# A nanobody against mouse pregnancy-specific glycoprotein 22

The nanobody covers a patch of strands and loops on the Ig-like V-type domain of mouse pregnancy-specific glycoprotein 22, where hydrophobic side chains lie among polar and charged ones. All structures and outcomes here are predicted, not measured.

Target sequence: PVPPHAAEGERVLLQVHNLPEDVQTFLWYKGVYSTQSFKITEYSIVTESLINGYAHSGREILFINGSLLLQDVTEKDSGFYTLVTIDSNVKVETAHVQVNV

Starting nanobody: EVQLVESGGRLVRTGGSLRLSCAASGFTFSKAQMGWFRQAPGKEREVVAAITGGDDTTWHADFVKGRFTISRDNAKNTVYLQMNSLKPEDTAVYYCAALVETSPNYYRLYWGQGTQVTVSS

Structure prediction before any mutation:
């Protein structure tokens, strides 16, 4: 993923490229750790559900393609975001995206 | 009861255009993210386009960018997919989808039954 740069109040789309076509679950975390307290949102096409986590600020929108849109960003949104994906073979991939506001 | 009913799929020639419609009911349409997926024979269902609730922010897959446009009409509870410059590889069943908040912080993804689009050379 390409690290985005943004000014305060802008929108930032966090995308991950080269994902396998069969990814079924997307989990986004604030920071570099993938623990429950840092989870922003979890989306599964297989279970047909999306659940916002404790770290959800109300300014994140998960697109049904798995990308995370940050709205009206502030300095507090700077830092790393972690995407964890799970494919149909239960293969887990992790990617980190840095956002600079 | 959430219902999504697609219409508009038919046979068209390469280079032609179609407009798909999806009539929605059973939820607060204006707040739901709506989307279009497609599934060609022997392939996984893939996302084509999405539009958020509230501010109508759109996303389109690279393979349709510049050719397909998602839009919504909240007064008619309808989401559309305008499909231009159609190619044979666009042949698929197109599904309307809705991501609907069913309780605080919890969303369900609902599907329509699909509409067949066939593009001939």

Numbering is sequential along each chain. Mutations are in the nanobody, and each variant is compared with the baseline, the best design so far.

## Tyrosine 107 to methionine, arginine 108 to tyrosine

In CDR3, Tyr107 rests on target Leu50 and pairs with its backbone, while Arg108 forms a salt bridge with target Glu48. Predicted binding is much weaker. No reliable pose emerges, so neither mutation can be singled out.

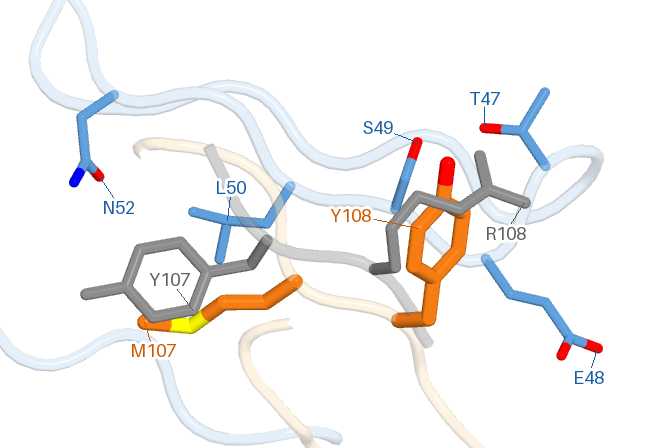
Tyrosine 107 to methionine and arginine 108 to tyrosine (old gray, new orange), near target Glu48 and Leu50 (blue). Dashes in these pictures mark polar contacts in a single prediction; some don't hold up in repeat predictions, and the text doesn't count them.

## Alanine 50 to valine, asparagine 105 to leucine, tyrosine 106 to histidine

Ala50 in CDR2 touches target Phe63 and Ile64. In CDR3, Asn105 hydrogen-bonds to target Asn52, and Tyr106 covers target Ser49 and Ile51. The variant ranks far lower. Its placement is uncertain, leaving the cause open.

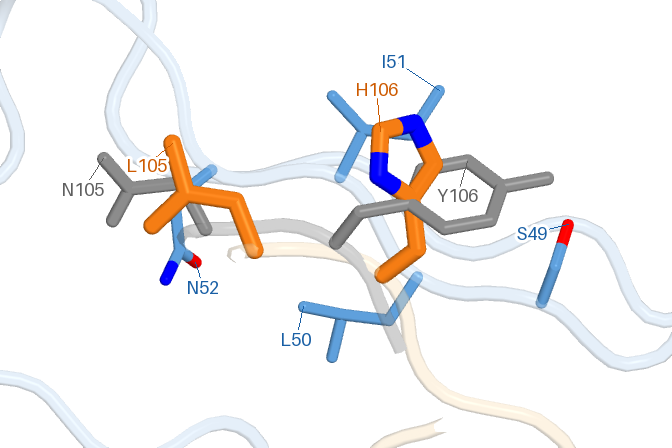
Asparagine 105 to leucine and tyrosine 106 to histidine, near target Ile51 and Asn52.

## Tyrosine 106 to methionine

Tyr106 lies against target Ser49 and Ile51. The predicted effect is negative. Methionine keeps only the Ile51 contact, suggesting that a broad ring covers this strand better than a flexible chain.

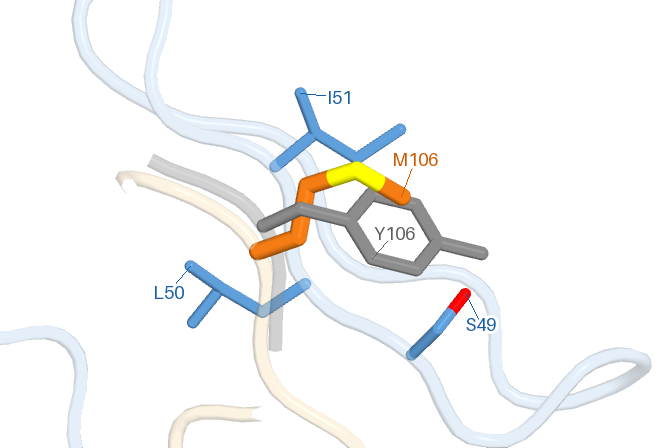
Tyrosine 106 to methionine, beside target Ser49 and Ile51.

## Alanine 50 to glutamate, arginine 108 to lysine

Ala50 meets target Phe63 and Ile64, and Arg108 pairs with target Glu48. This variant is predicted to bind more tightly and becomes the baseline.

Glu50 keeps the packing and hydrogen-bonds to the backbone of target Ile64 and Asn65. Lys108 gives up the salt bridge, nanobody Gln33 and Val47 lose some contacts, and framework Trp111 gains packing on target Glu48. The new backbone bonds plausibly outweigh the losses, though neither mutation is tested alone.

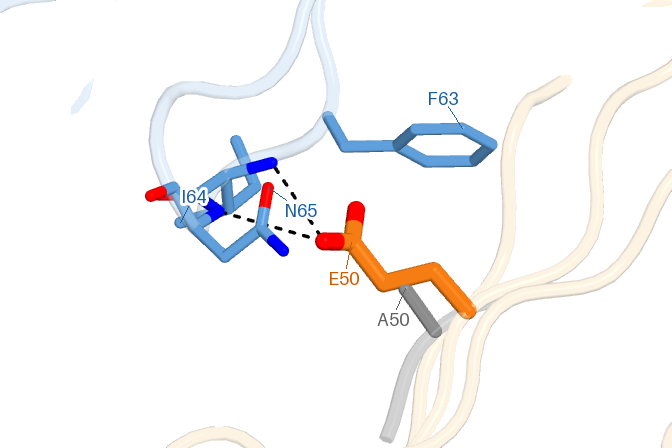
Alanine 50 to glutamate, beside target Phe63, Ile64 and Asn65.

## Glutamate 50 to alanine, aspartate 55 to glycine

Glu50 holds the target backbone, while Asp55 in CDR2 forms a salt bridge with target Arg11 and a hydrogen bond with target Gln71. The result is a predicted loss. All these polar links disappear, and the contacts that nanobody Gln33 and Val47 recover apparently cannot compensate.

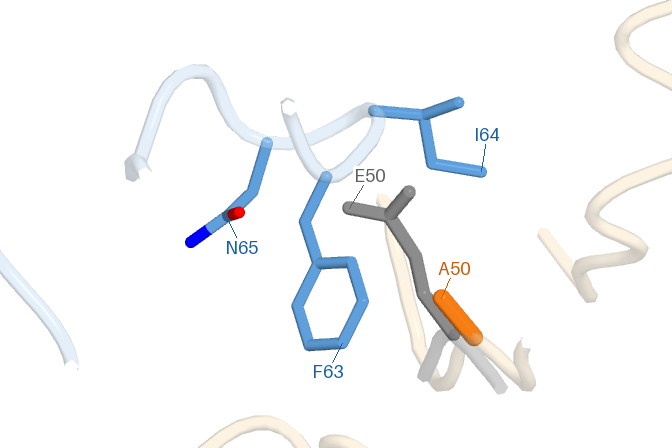
Glutamate 50 to alanine, beside target Ile64 and Asn65.

## Glutamate 50 to arginine, tyrosine 106 to tryptophan

Glu50 bonds to target Ile64 and Asn65, and Tyr106 touches target Ile51. Predicted binding is far weaker, with no dependable pose. Arginine cannot accept hydrogen bonds as glutamate does, but tryptophan's bulk may also contribute.

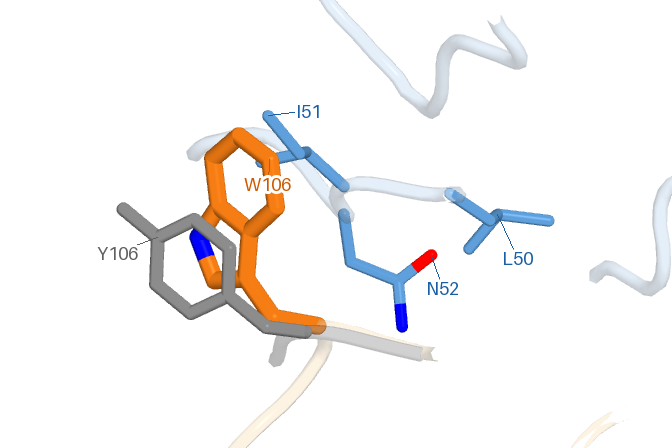
Tyrosine 106 to tryptophan, overlaid on the earlier pose near target Ile51.

## Tryptophan 59 to lysine

Trp59 in CDR2 leans on target Phe63 and Asn65. The predicted loss is large. The nanobody cannot be placed with confidence; a flexible, positively charged chain may suit this uncharged patch poorly.

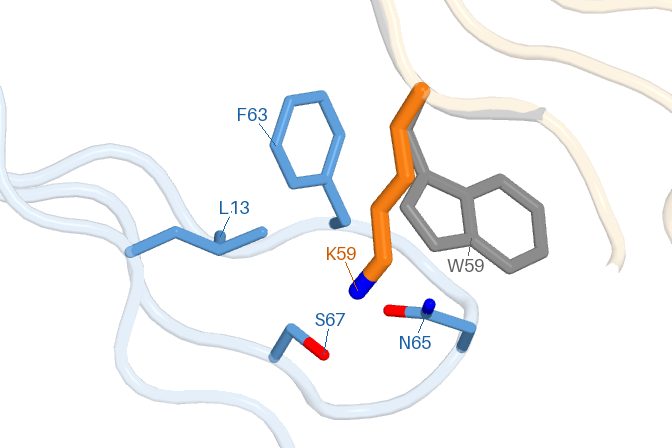
Tryptophan 59 to lysine, overlaid on the earlier pose near target Phe63 and Asn65.

## Leucine 99 to tryptophan

Leu99 in CDR3 sits against target Leu50. The variant ranks much lower. Tryptophan reaches target Tyr43, Glu48, Ser49 and Ile64 as well as Leu50, so the contacts alone do not explain the loss. Its bulk may strain the fit.

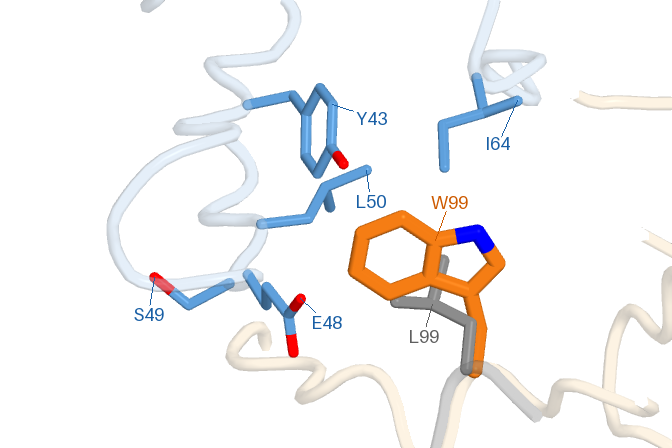
Leucine 99 to tryptophan, among target Tyr43, Leu50 and Ile64.

## Tryptophan 59 to asparagine

Trp59 covers target Phe63 and Asn65. Predicted binding is stronger, and the mutation joins the baseline. Asn59 still touches Phe63 and now hydrogen-bonds to Asn65. A compact, neutral amide probably matches the target's amide better than tryptophan or lysine does.

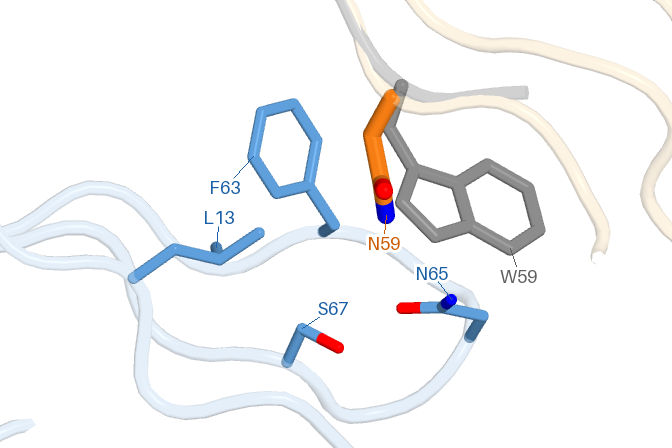
Tryptophan 59 to asparagine, beside target Phe63 and Asn65.

## Glutamate 50 to aspartate, aspartate 55 to serine, asparagine 105 to aspartate

Glu50 bonds to target Ile64 and Asn65, Asp55 to target Arg11 and Gln71, and Asn105 to target Asn52. The predicted effect is strongly negative. Asp50 misses the Asn65 backbone and Ser55 lacks the salt bridge, while Asp105 preserves its contacts. Shorter reach at 50 and lost charge at 55 are plausible causes.

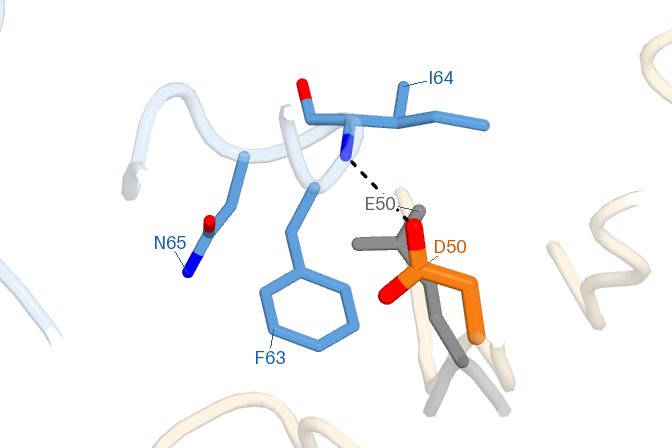
Glutamate 50 to aspartate, beside target Ile64 and Asn65.

## Asparagine 59 to isoleucine, leucine 99 to tyrosine

Asn59 engages target Phe63 and Asn65, and Leu99 meets target Leu50. This variant is predicted to bind much more weakly. Isoleucine loses the hydrogen bond, while tyrosine leaves Leu50 and only grazes target Tyr43 and Ile64. Either could matter.

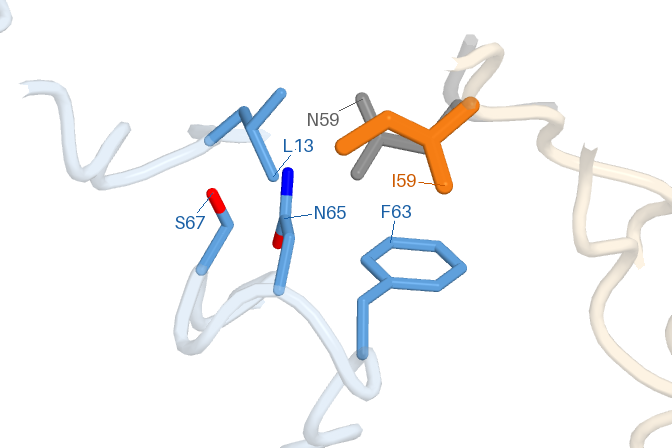
Asparagine 59 to isoleucine, beside target Phe63 and Asn65.

## Threonine 57 to valine, threonine 102 to leucine, serine 103 to arginine

Thr57 in CDR2 hydrogen-bonds to target Arg11 and touches target Leu69. Thr102 and Ser103 in CDR3 have no lasting target contact. The variant ranks higher, and all three mutations carry forward.

Val57 packs against both Arg11 and Leu69, and nanobody Asn105 regains a hydrogen bond to target Asn52. Valine's nonpolar packing may explain the gain. Leu102 and Arg103 still make no stable contact but could act through loop shape.

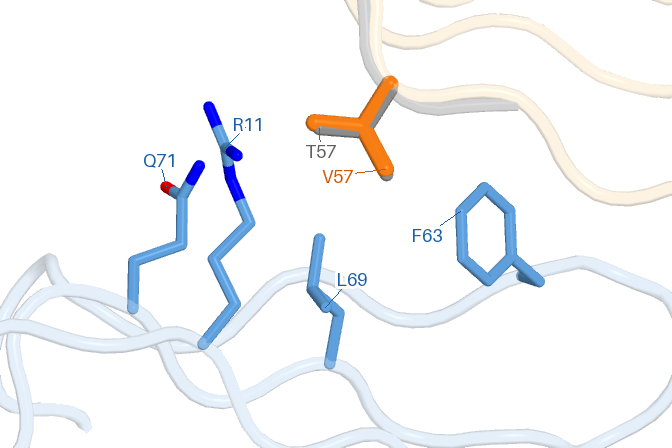
Threonine 57 to valine, beside target Arg11 and Leu69.

## Leucine 99 to methionine

Leu99 contacts target Leu50. Predicted binding is weaker. Methionine additionally reaches target Tyr43 and Ile64, but nanobody Glu50 loses its bond to target Asn65, hinting that the longer chain disturbs the neighboring fit.

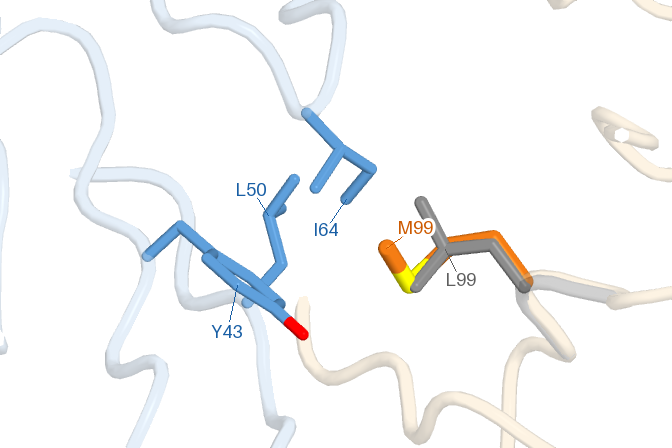
Leucine 99 to methionine, among target Tyr43, Leu50 and Ile64.

## Glutamine 33 to alanine, threonine 52 to tyrosine, tyrosine 107 to leucine

Gln33 in CDR1 bonds to the backbone of target Leu62, Thr52 in CDR2 touches target Ile61 and Phe63, and Tyr107 pairs with target Leu50. A large predicted loss follows.

Ala33 loses contact, Tyr52 takes over the Leu62 bond, and Leu107 retains the pairing. However, nanobody Val47 and Glu50 lose their links to target Asn65, and Val57 shifts from target Arg11 to Ile61, so CDR2 may be seated less well.

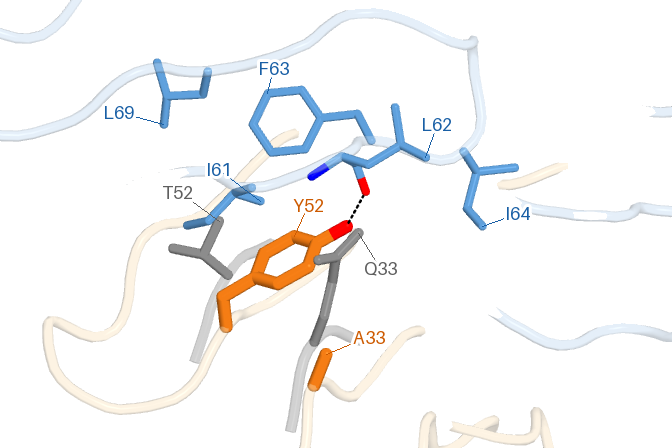
Threonine 52 to tyrosine and glutamine 33 to alanine, near target Ile61, Leu62 and Phe63.

## Glutamate 50 to alanine, valine 57 to isoleucine, leucine 109 to lysine

Glu50 grips the target backbone, Val57 touches target Arg11 and Leu69, and Leu109 in CDR3 pairs with target Glu48. The variant ranks far lower.

Ile57 keeps its contacts and Lys109 adds a hydrogen bond to target Tyr43. The loss may reflect what disappears: Glu50's backbone bonds, the salt bridge from Asp55 to target Arg11, and Leu99's packing on target Leu50.

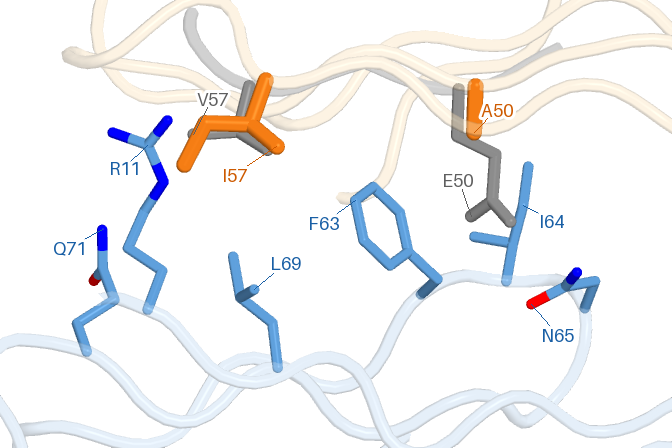
Valine 57 to isoleucine and glutamate 50 to alanine, near target Arg11, Ile64 and Leu69.

## Leucine 99 to asparagine

Leu99 rests on target Leu50. Predicted binding is much weaker. Asparagine only brushes Leu50, probably because a polar amide replaces hydrophobic packing poorly. Nanobody Val47 and Glu50 also lose their links to target Asn65, as does framework Asp62 to target His17.

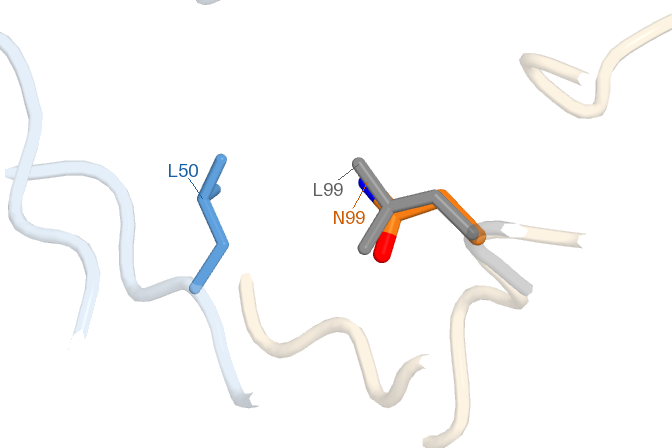
Leucine 99 to asparagine, beside target Leu50.

## The final design and what the target favors

The best design ranks far higher than the start and has a confidently predicted interface. It carries alanine 50 to glutamate, threonine 57 to valine, tryptophan 59 to asparagine, threonine 102 to leucine, serine 103 to arginine and arginine 108 to lysine.

Final nanobody: EVQLVESGGRLVRTGGSLRLSCAASGFTFSKAQMGWFRQAPGKEREVVAEITGGDDVTNHADFVKGRFTISRDNAKNTVYLQMNSLKPEDTAVYYCAALVELRPNYYKLYWGQGTQVTVSS

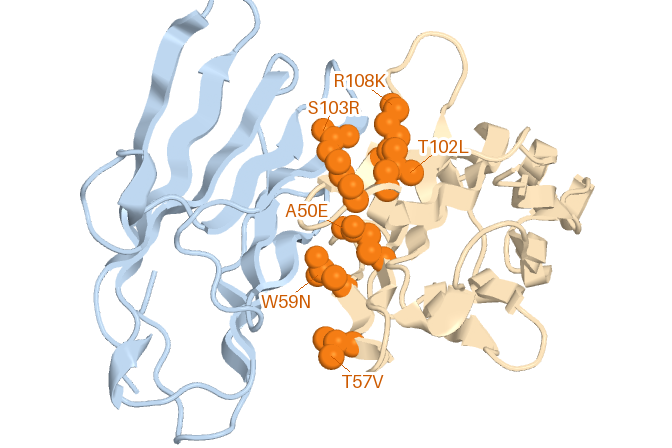
The final complex, with the target pale blue, the nanobody pale orange and mutated side chains as orange spheres.

Around target Phe63, Ile64 and Asn65, the predictions favor packing from nanobody Phe37, Val47 and Thr52, together with well-placed hydrogen bonds. These come from a glutamate at 50, long enough to reach the loop backbone, and an asparagine at 59, the only gain tested alone. Near target Arg11, they favor an acid at 55 and, tentatively, a small hydrophobic residue at 57.

Along the target strand from Glu48 to Asn52, they favor backbone pairing through nanobody positions 105, 107 and 109, with tyrosine at 106 and leucine at 99. They disfavor lysine at 59 and longer, aromatic or polar replacements at 99, even those that touch more of the target. Every variant that gives up Glu50 or Asp55 also ranks lower, though always alongside other mutations.